The target is a response regulatory domain-containing protein from Planctomycetaceae.

Target sequence: MKHVAKENKITIDHKSYATTSESDSPQIGTPVESLQVLLTEDCPDQGRLYLGFLQMAGAEVTLECCGRSAVDVVRKTPKFFDVIVMDFQMPELDGIESTRQLRELGYGGPIIAMTAFGSEELKQSWFQAGCNEYLEKPLKKSELLVAVIHHMKV

Starting binder sequence: MSRRLSRRERRRRARREARAIRGALRKLARGAGGQDAALVREIRAQVREIRSPADLRRLARAMERAMRRMPRLPPRLLRIAVRFLRAVFR

Here is the predicted structure of the unmutated complex.
Amino acid sequence: MKHVAKENKITIDHKSYATTSESDSPQIGTPVESLQVLLTEDCPDQGRLYLGFLQMAGAEVTLECCGRSAVDVVRKTPKFFDVIVMDFQMPELDGIESTRQLRELGYGGPIIAMTAFGSEELKQSWFQAGCNEYLEKPLKKSELLVAVIHHMKV
Amino acid sequence: MSRRLSRRERRRRARREARAIRGALRKLARGAGGQDAALVREIRAQVREIRSPADLRRLARAMERAMRRMPRLPPRLLRIAVRFLRAVFR
């Protein structure tokens, strides 16, 4: 029950909504004001850094440490996340394959790729998988936040 | 692979960032356009003159003041985008 509160962001392990209907949007009276961002990053220090950048701008951030868990949380809540920020190098399911699976699930929101390794071939693979933006790490705060603004559906 | 950015590469990244900021500001102006002509005018006047974080903060404050005068709340994502712009240079 997100918000619920809305109900309920207070609960850490909140069970994310099971419904997928747009007409079932939450919220009990008051719309969610904060941007809901899924951040996928397996490095704890980088995860804290980018989480901090987004939180300073007022976003509510869900941090997943692997591509599999990111895909799973979107499967359970397909319309919850306004933006996904996706790292490339993660164990088992990398960011490109995670992006492909998110699009196959029908996630239509913006996916912003982050990678430490830049090549034209890798960049093309990201866009073929369905990302909307490709950023090379290390990122400044301004680079991440401006990419989010650029791709938000206003 | 660790590599230091050359001066040419730093300039290219800076130009790309400047273009992205201007694009984001134009998107915000389009989102506001039908609700408050003064807000749209302020955004358009500032877009070409953004040179510093102080300019951006000034724009964000002007947009907030104009939004308070609007007869209806601006769209959620427009309000969020204004907060993100303020955070870019905090």
């Amino acid at each position: 029950m997100k918000h619920v509160a809305k109900e309920n962001k207070i609960t850490i392990d909140h069970k994310s909504y099971a419904t997928t209907s747009e007409s079932d949007s939450p919220q009990i009276g008051t719309p969610v004001e904060s941007l809901q961002v899924l951040l996928t990053e397996d490095c704890p220090d980088q995860g804290r850094l980018y989480l901090g950048f987004l939180q300073m701008a007022g976003a509510e951030v869900t941090l997943e440490c692997c591509g599999r868990s990111a895909v799973d949380v979107v499967r359970k809540t397909p319309k919850f996340f306004d933006v996904i920020v996706m790292d490339f190098q993660m164990p088992e399911l990398d960011g490109i394959e995670s992006t492909r699976q998110l699009r196959e699930l029908g996630y239509g929101g913006p996916i912003i790729a982050m990678t430490a390794f830049g090549s034209e071939e890798l960049k093309q693979s990201w866009f073929q998988a369905g990302c909307n933006e490709y950023l090379e790490k290390p990122l400044k705060k301004s680079e991440l936040l401006v990419a989010v603004i650029h791709h938000m559906k206003v | 692979m660790s590599r230091r950015l050359s001066r040419r590469e730093r300039r290219r990244r800076a130009r790309r960032e400047a273009r992205a900021i201007r694009g984001a500001l134009r998107k915000l102006a389009r989102g506001a356009g039908g609700q408050d002509a003064a807000l749209v005018r302020e955004i358009r006047a500032q877009v070409r003159e953004i040179r510093s974080p102080a300019d951006l903060r000034r724009l964000a404050r002007a947009m907030e003041r104009a939004m308070r005068r609007m007869p209806r709340l601006p769209p959620r994502l427009l309000r969020i985008a204004v907060r993100f712009l303020r955070a870019v240079f905090r």

All structures and binding changes described here come from computation, not laboratory measurement.

## Mutant 1

In terms of predicted binding, changing isoleucine 80 to tyrosine and arginine 90 to leucine is a step backward from the parent, the best design so far. Ile80, in binder helix 4, rests against target Leu35, while the terminal Arg90 hydrogen-bonds with target Met56 and Lys141. The mutant cannot be placed reliably, so neither the bulkier ring nor the lost charge can be singled out.

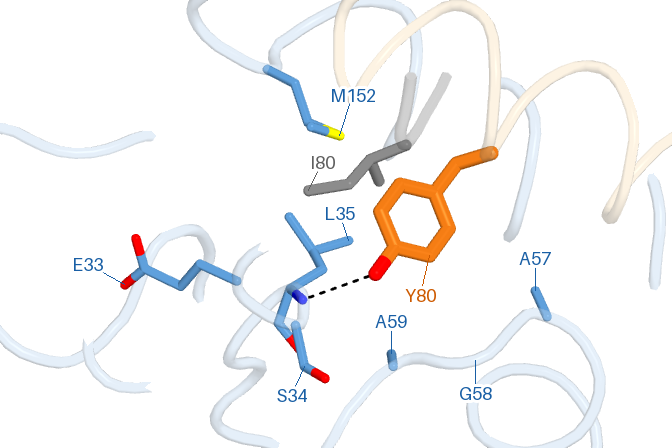
Isoleucine 80 to tyrosine near target Leu35 and Met152, with the old side chain gray, the new one orange and target residues blue. Each close-up shows one of several predicted models, with close polar atoms joined by dashes; a bond that most other predictions lack is treated as absent in the text.

## Mutant 2

If isoleucine 80 changes to methionine and alanine 81 to glycine, the parent is expected to be roughly matched as a binder. Met80 keeps the contact with target Leu35 and also reaches Glu33 and Ser34, while position 81 only grazes target Ile149 and Met152 either way. A flexible hydrophobic side chain seems acceptable at 80, but the parent stays.

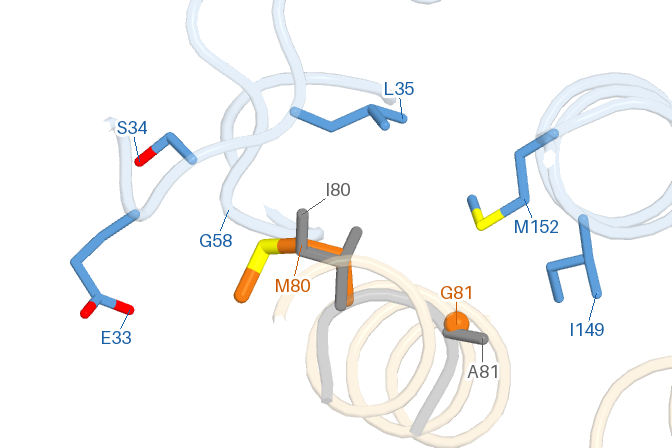
Isoleucine 80 to methionine and alanine 81 to glycine, near target Leu35, Ile149 and Met152.

## Mutant 3

With glutamate 17 to glutamine and phenylalanine 84 to glycine in place, predicted binding falls. Glu17, in helix 1, hydrogen-bonds to target Ser142. Phe84, in helix 4, fills a hydrophobic patch of target Leu35, Ala57, Ala59, Leu145, Val148 and Ile149. Glycine would leave this patch uncovered, a plausible cause, though the mutant's position is uncertain and neither replacement is isolated.

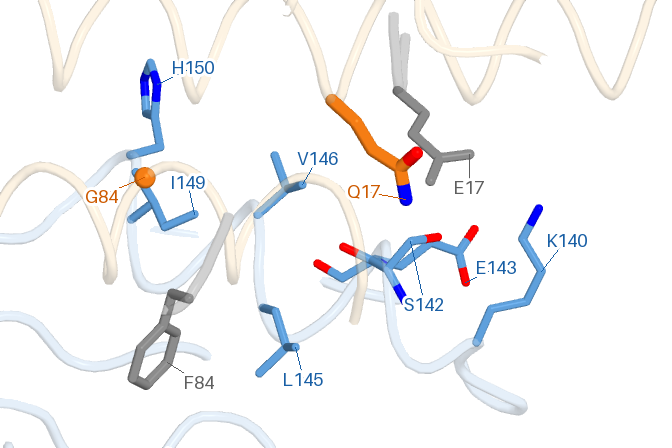
Phenylalanine 84 to glycine and glutamate 17 to glutamine, laid onto the parent's pose near target Ser142, Leu145 and Ile149.

## Mutant 4

For predicted binding, arginine 79 to lysine is a setback from the parent. Arg79, in helix 4, forms a salt bridge with target Glu33, and the mutant has no dependable binding position. Lysine keeps the charge, so arginine's longer reach or broader hydrogen-bonding group may matter.

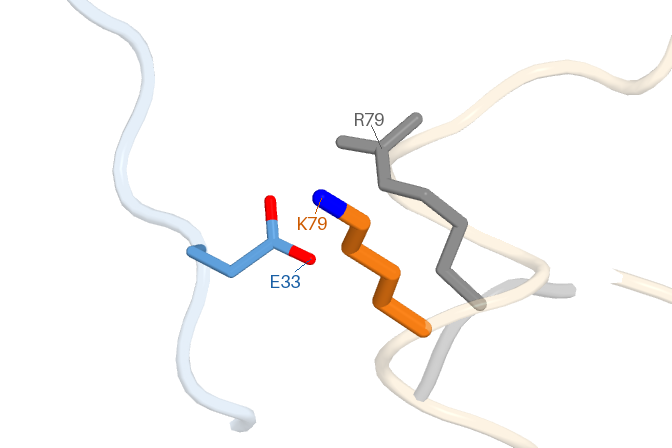
Arginine 79 to lysine, laid onto the parent's pose beside target Glu33.

## Mutant 5

If isoleucine 80 changes to glutamine and phenylalanine 84 to tyrosine, the parent is predicted to remain the better binder. Both replacements bring polar groups to the hydrophobic surface around target Leu35. Burying them may be costly, but the model settles on no clear arrangement to confirm this.

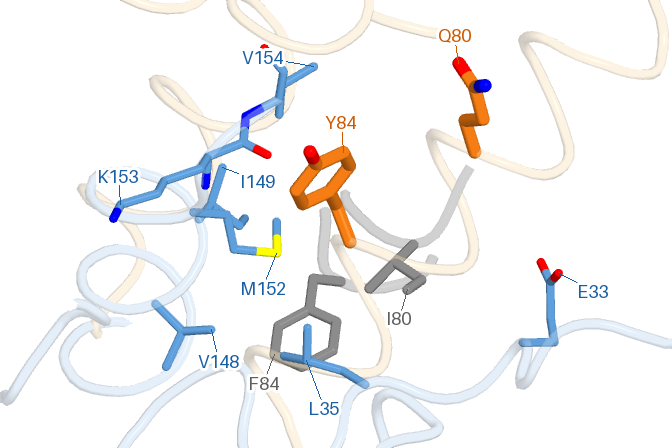
Phenylalanine 84 to tyrosine and isoleucine 80 to glutamine, laid onto the parent's pose near target Leu35, Val148 and Ile149.

## Mutant 6

With alanine 20 to leucine and alanine 54 to glutamate in place, predicted binding rises sharply. Ala20, in helix 1, only brushes target Val146 and His150, whereas Leu20 lies against target Glu133, Ala147 and His150. Nearby, binder Arg12 and Arg19 gain salt bridges to target Glu136 and Glu133. Position 54, in helix 3, stays off the interface, so leucine filling a gap is the likelier, though unisolated, cause. This mutant becomes the parent.

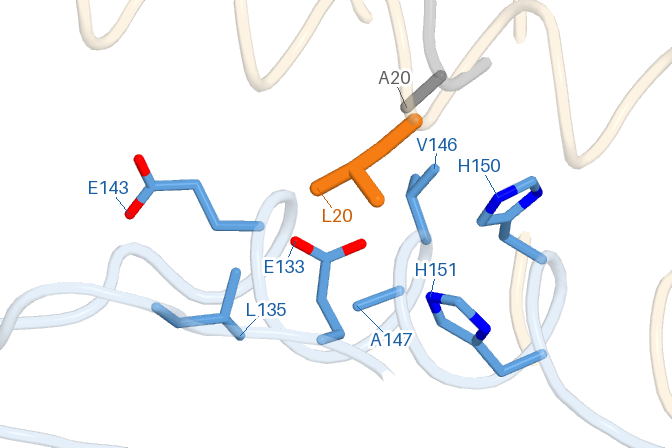
Alanine 20 to leucine among target Glu133, Val146, Ala147 and His150.

## Mutant 7

In terms of predicted binding, arginine 79 to glutamine with phenylalanine 84 to leucine is a large step backward. Glutamine cannot form a salt bridge with target Glu33, and leucine offers the hydrophobic patch less surface than phenylalanine. Either could contribute, and the mutant's placement is unreliable.

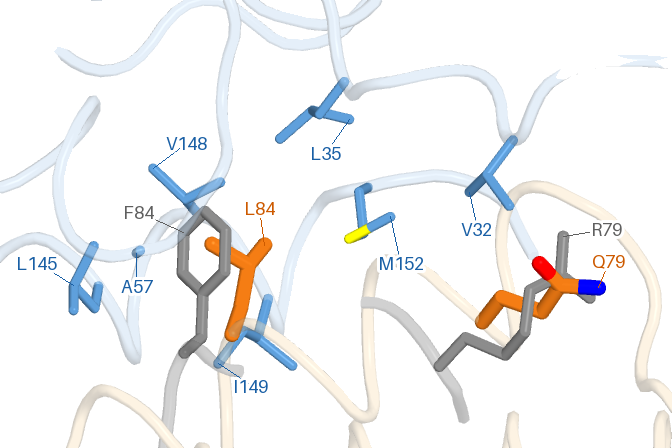
Phenylalanine 84 to leucine and arginine 79 to glutamine, near target Val32, Leu35, Leu145 and Ile149.

## Mutant 8

If lysine 27 changes to asparagine, the parent is expected to be outperformed. Lys27, in helix 1, lies along the end of the target's last helix and hydrogen-bonds to the backbone of target His150 and Met152. Asn27 gives up some packing but keeps these bonds and adds one to the backbone of target Ile149, suggesting that a short amide caps this helix well. Binder Arg16 also gains contacts with target Leu135 and Glu136. The replacement is carried forward.

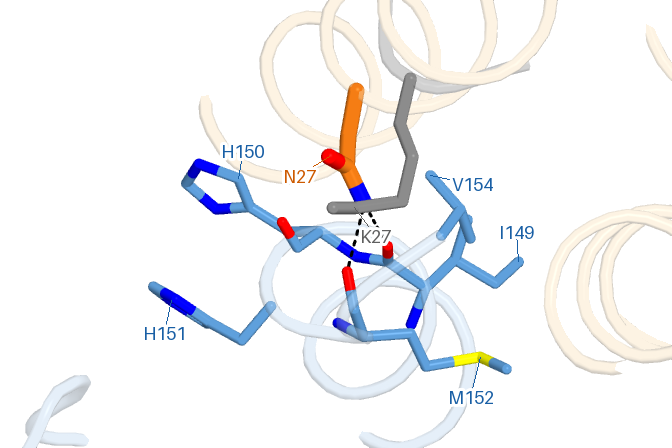
Lysine 27 to asparagine beside target Ile149, His150 and Met152.

## Mutant 9

With arginine 13 to glutamate in place, predicted binding drops steeply. Arg13, in helix 1, forms a salt bridge with target Glu143 and hydrogen-bonds to the backbone of target Pro138. Glu13 pairs with target Lys140 instead, while binder Arg12 and Arg16 lose their hold on target Glu136. The new bridge apparently cannot compensate for reversing the charge beside these acidic residues.

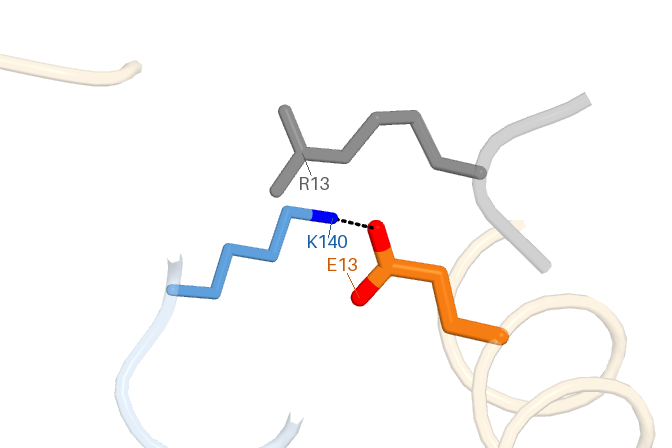
Arginine 13 to glutamate near target Lys140, with the parent laid onto the mutant's pose.

## Mutant 10

For predicted binding, changing alanine 14 to glutamate, glutamine 46 to arginine and isoleucine 50 to proline is an improvement over the parent. These positions, in helix 1, helix 2 and a loop, make no lasting target contact before or after. Binder Leu20 gains a contact with target Glu143, but the contacts do not otherwise explain the result. All three replacements are kept.

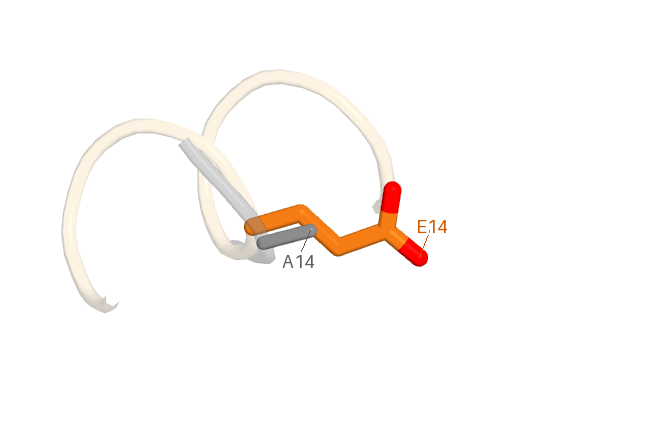
Alanine 14 to glutamate, with no target residue close enough to draw.

## Mutant 11

If glutamate 17 changes to arginine, the parent is predicted to be much the better binder. Glu17 now forms a salt bridge with target Lys140 and a hydrogen bond to Ser142, despite lying near the like-charged Glu143. Arg17 merely skims Ser142, and binder Leu20 loses contact with target Leu135 and Glu143. Lys140 probably favors an acidic partner here.

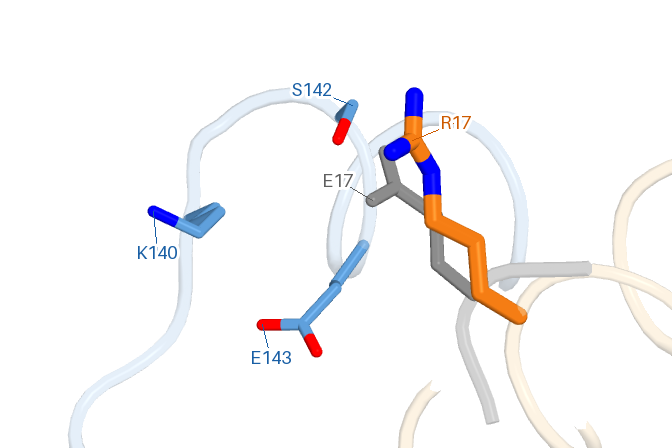
Glutamate 17 to arginine near target Lys140, Ser142 and Glu143.

## Mutant 12

With glutamate 17 to leucine, leucine 20 to glutamate and arginine 83 to histidine in place, predicted binding falls sharply. Leu17 cannot make the polar bonds of Glu17, and Glu20 puts a charge where leucine meets target Leu135, Glu143, Val146 and Ala147. His83, in helix 4, may not reach the target Glu33 backbone as arginine does. These remain possibilities, since the mutant finds no trustworthy position.

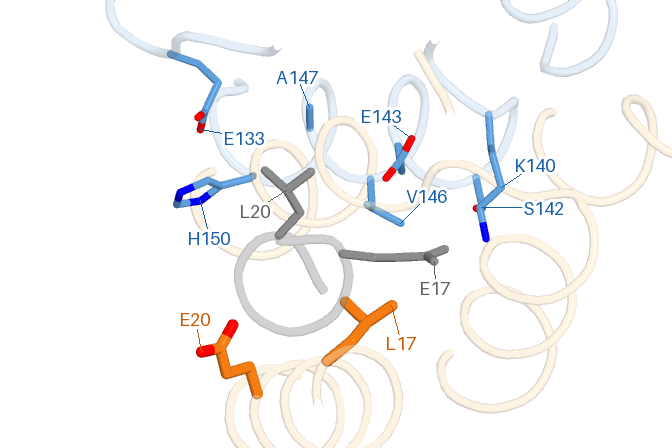
Leucine 20 to glutamate and glutamate 17 to leucine, laid onto the parent's pose near target Lys140, Glu143 and Val146.

## Mutant 13

In terms of predicted binding, changing arginine 51 to proline, arginine 58 to glutamate and valine 82 to alanine is a major setback. None of these positions, in a loop, helix 3 and helix 4, steadily touches the target. Binder Arg16, Glu17 and Leu20 each lose a contact, hinting at a shift of helix 1, but the cause is unclear.

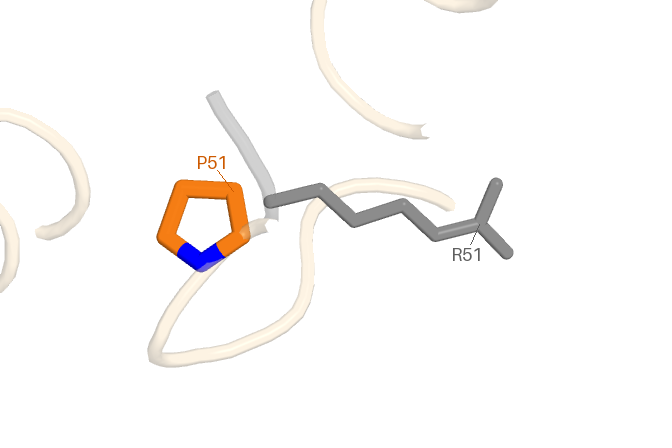
Arginine 51 to proline, with no target residue close enough to draw.

## Mutant 14

If alanine 60 changes to phenylalanine, the parent is expected to stay ahead. Neither side chain engages the target from helix 3, yet binder Leu20 loses contact with target Leu135 and Glu143, and binder Phe84 with target Val148. The large ring may disturb the binder's own packing.

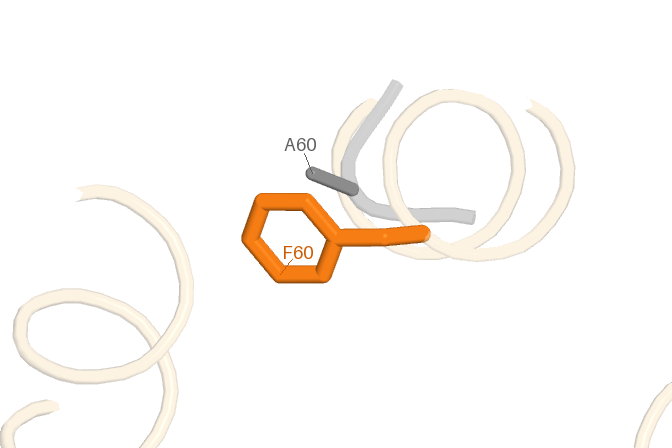
Alanine 60 to phenylalanine, with the parent laid onto the mutant's pose and no target residue close enough to draw.

## Mutant 15

With serine 52 to aspartate and arginine 90 to glutamine in place, predicted binding falls. Loop position 52 stays clear of the target. The backbone of Arg90 hydrogen-bonds to target Lys141, which Gln90 only grazes. A looser terminus could explain the decline, though an indirect effect of Asp52 is possible.

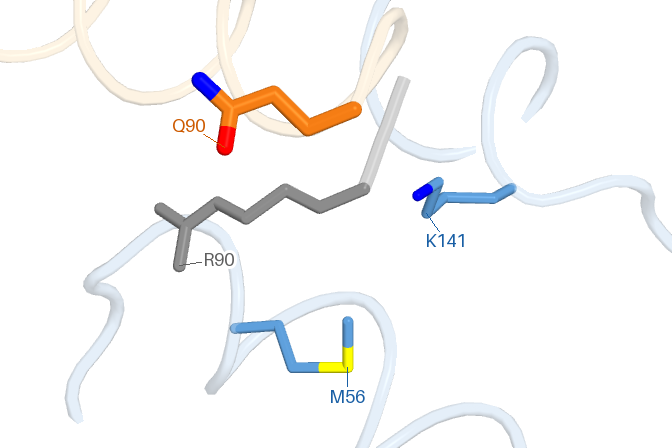
Arginine 90 to glutamine near target Met56 and Lys141.

## Mutant 16

For predicted binding, leucine 77 to methionine is neither a gain nor a loss. Leu77, in helix 4, contacts target Met152 and Val154, whereas Met77 contacts target Leu35 and Lys153. Binder Glu17 loses its bonds to target Lys140 and Ser142 without evident net cost. The parent is retained.

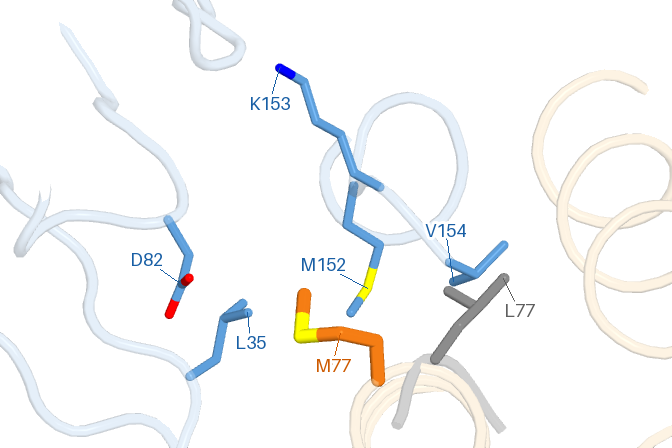
Leucine 77 to methionine among target Leu35, Met152, Lys153 and Val154.

## Mutant 17

If methionine 70 changes to threonine, leucine 77 to lysine and valine 82 to alanine, the parent is predicted to remain the better binder. Lys77 still touches target Val154 but loses Met152, and its charge may suit this spot poorly. Loop position 70 and position 82 make no regular target contact, though their smaller side chains could loosen the fold.

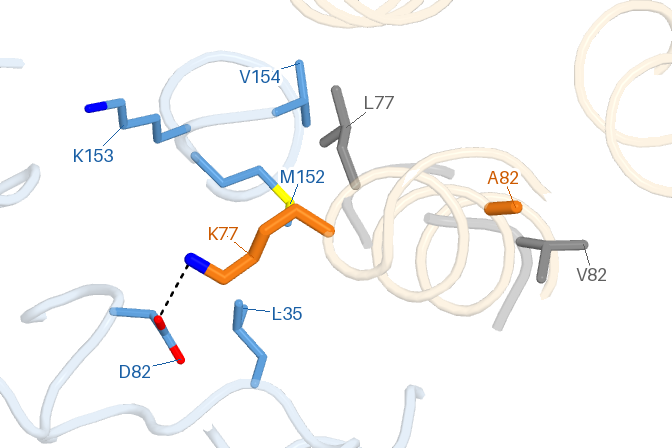
Leucine 77 to lysine and valine 82 to alanine, near target Met152 and Val154.

## Final design and target preferences

The best design is mutant 10, which carries Glu14, Leu20, Asn27, Arg46, Pro50 and Glu54. It has a confidently modelled interface and is predicted to bind far better than the starting binder.

Final binder sequence: MSRRLSRRERRRRERREARLIRGALRNLARGAGGQDAALVREIRARVREPRSPEDLRRLARAMERAMRRMPRLPPRLLRIAVRFLRAVFR

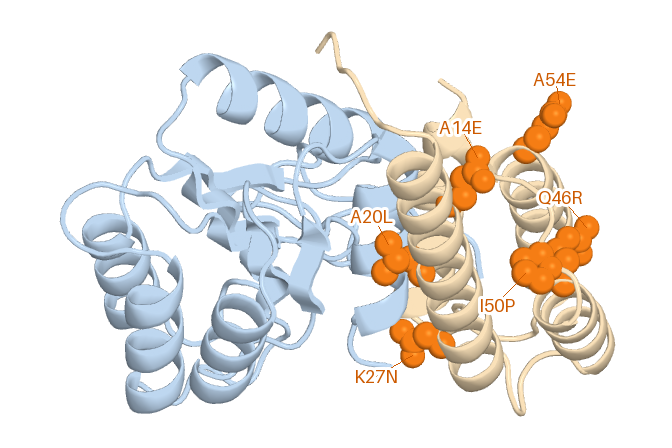
The whole final complex, with the target pale blue, the binder pale orange and side chains that differ from the start as orange spheres.

The predictions favor hydrophobic side chains from helices 1 and 4 against the target's last helix and the surface around Leu35. Binder Phe84 is central, supported by Ile21, Ala24, Leu28 and Val88, and every mutant that replaces it fares worse, though always with another replacement present. Leucine appears to suit position 20, while 77 and 80 accept methionine.

Around this core, the predictions favor specific polar partners: Arg13 near target Pro138 and Glu143, Glu17 near target Lys140 and Ser142, Asn27 at the end of the target helix, and Arg79 against target Glu33. They argue against charge reversal at 13 or 17, lysine at 79 and phenylalanine at 60. More tentatively, they disfavor polar groups at 20, 77, 80 and 84, and replacing Arg90. Positions away from the interface also need care, since changes there move predicted binding in both directions.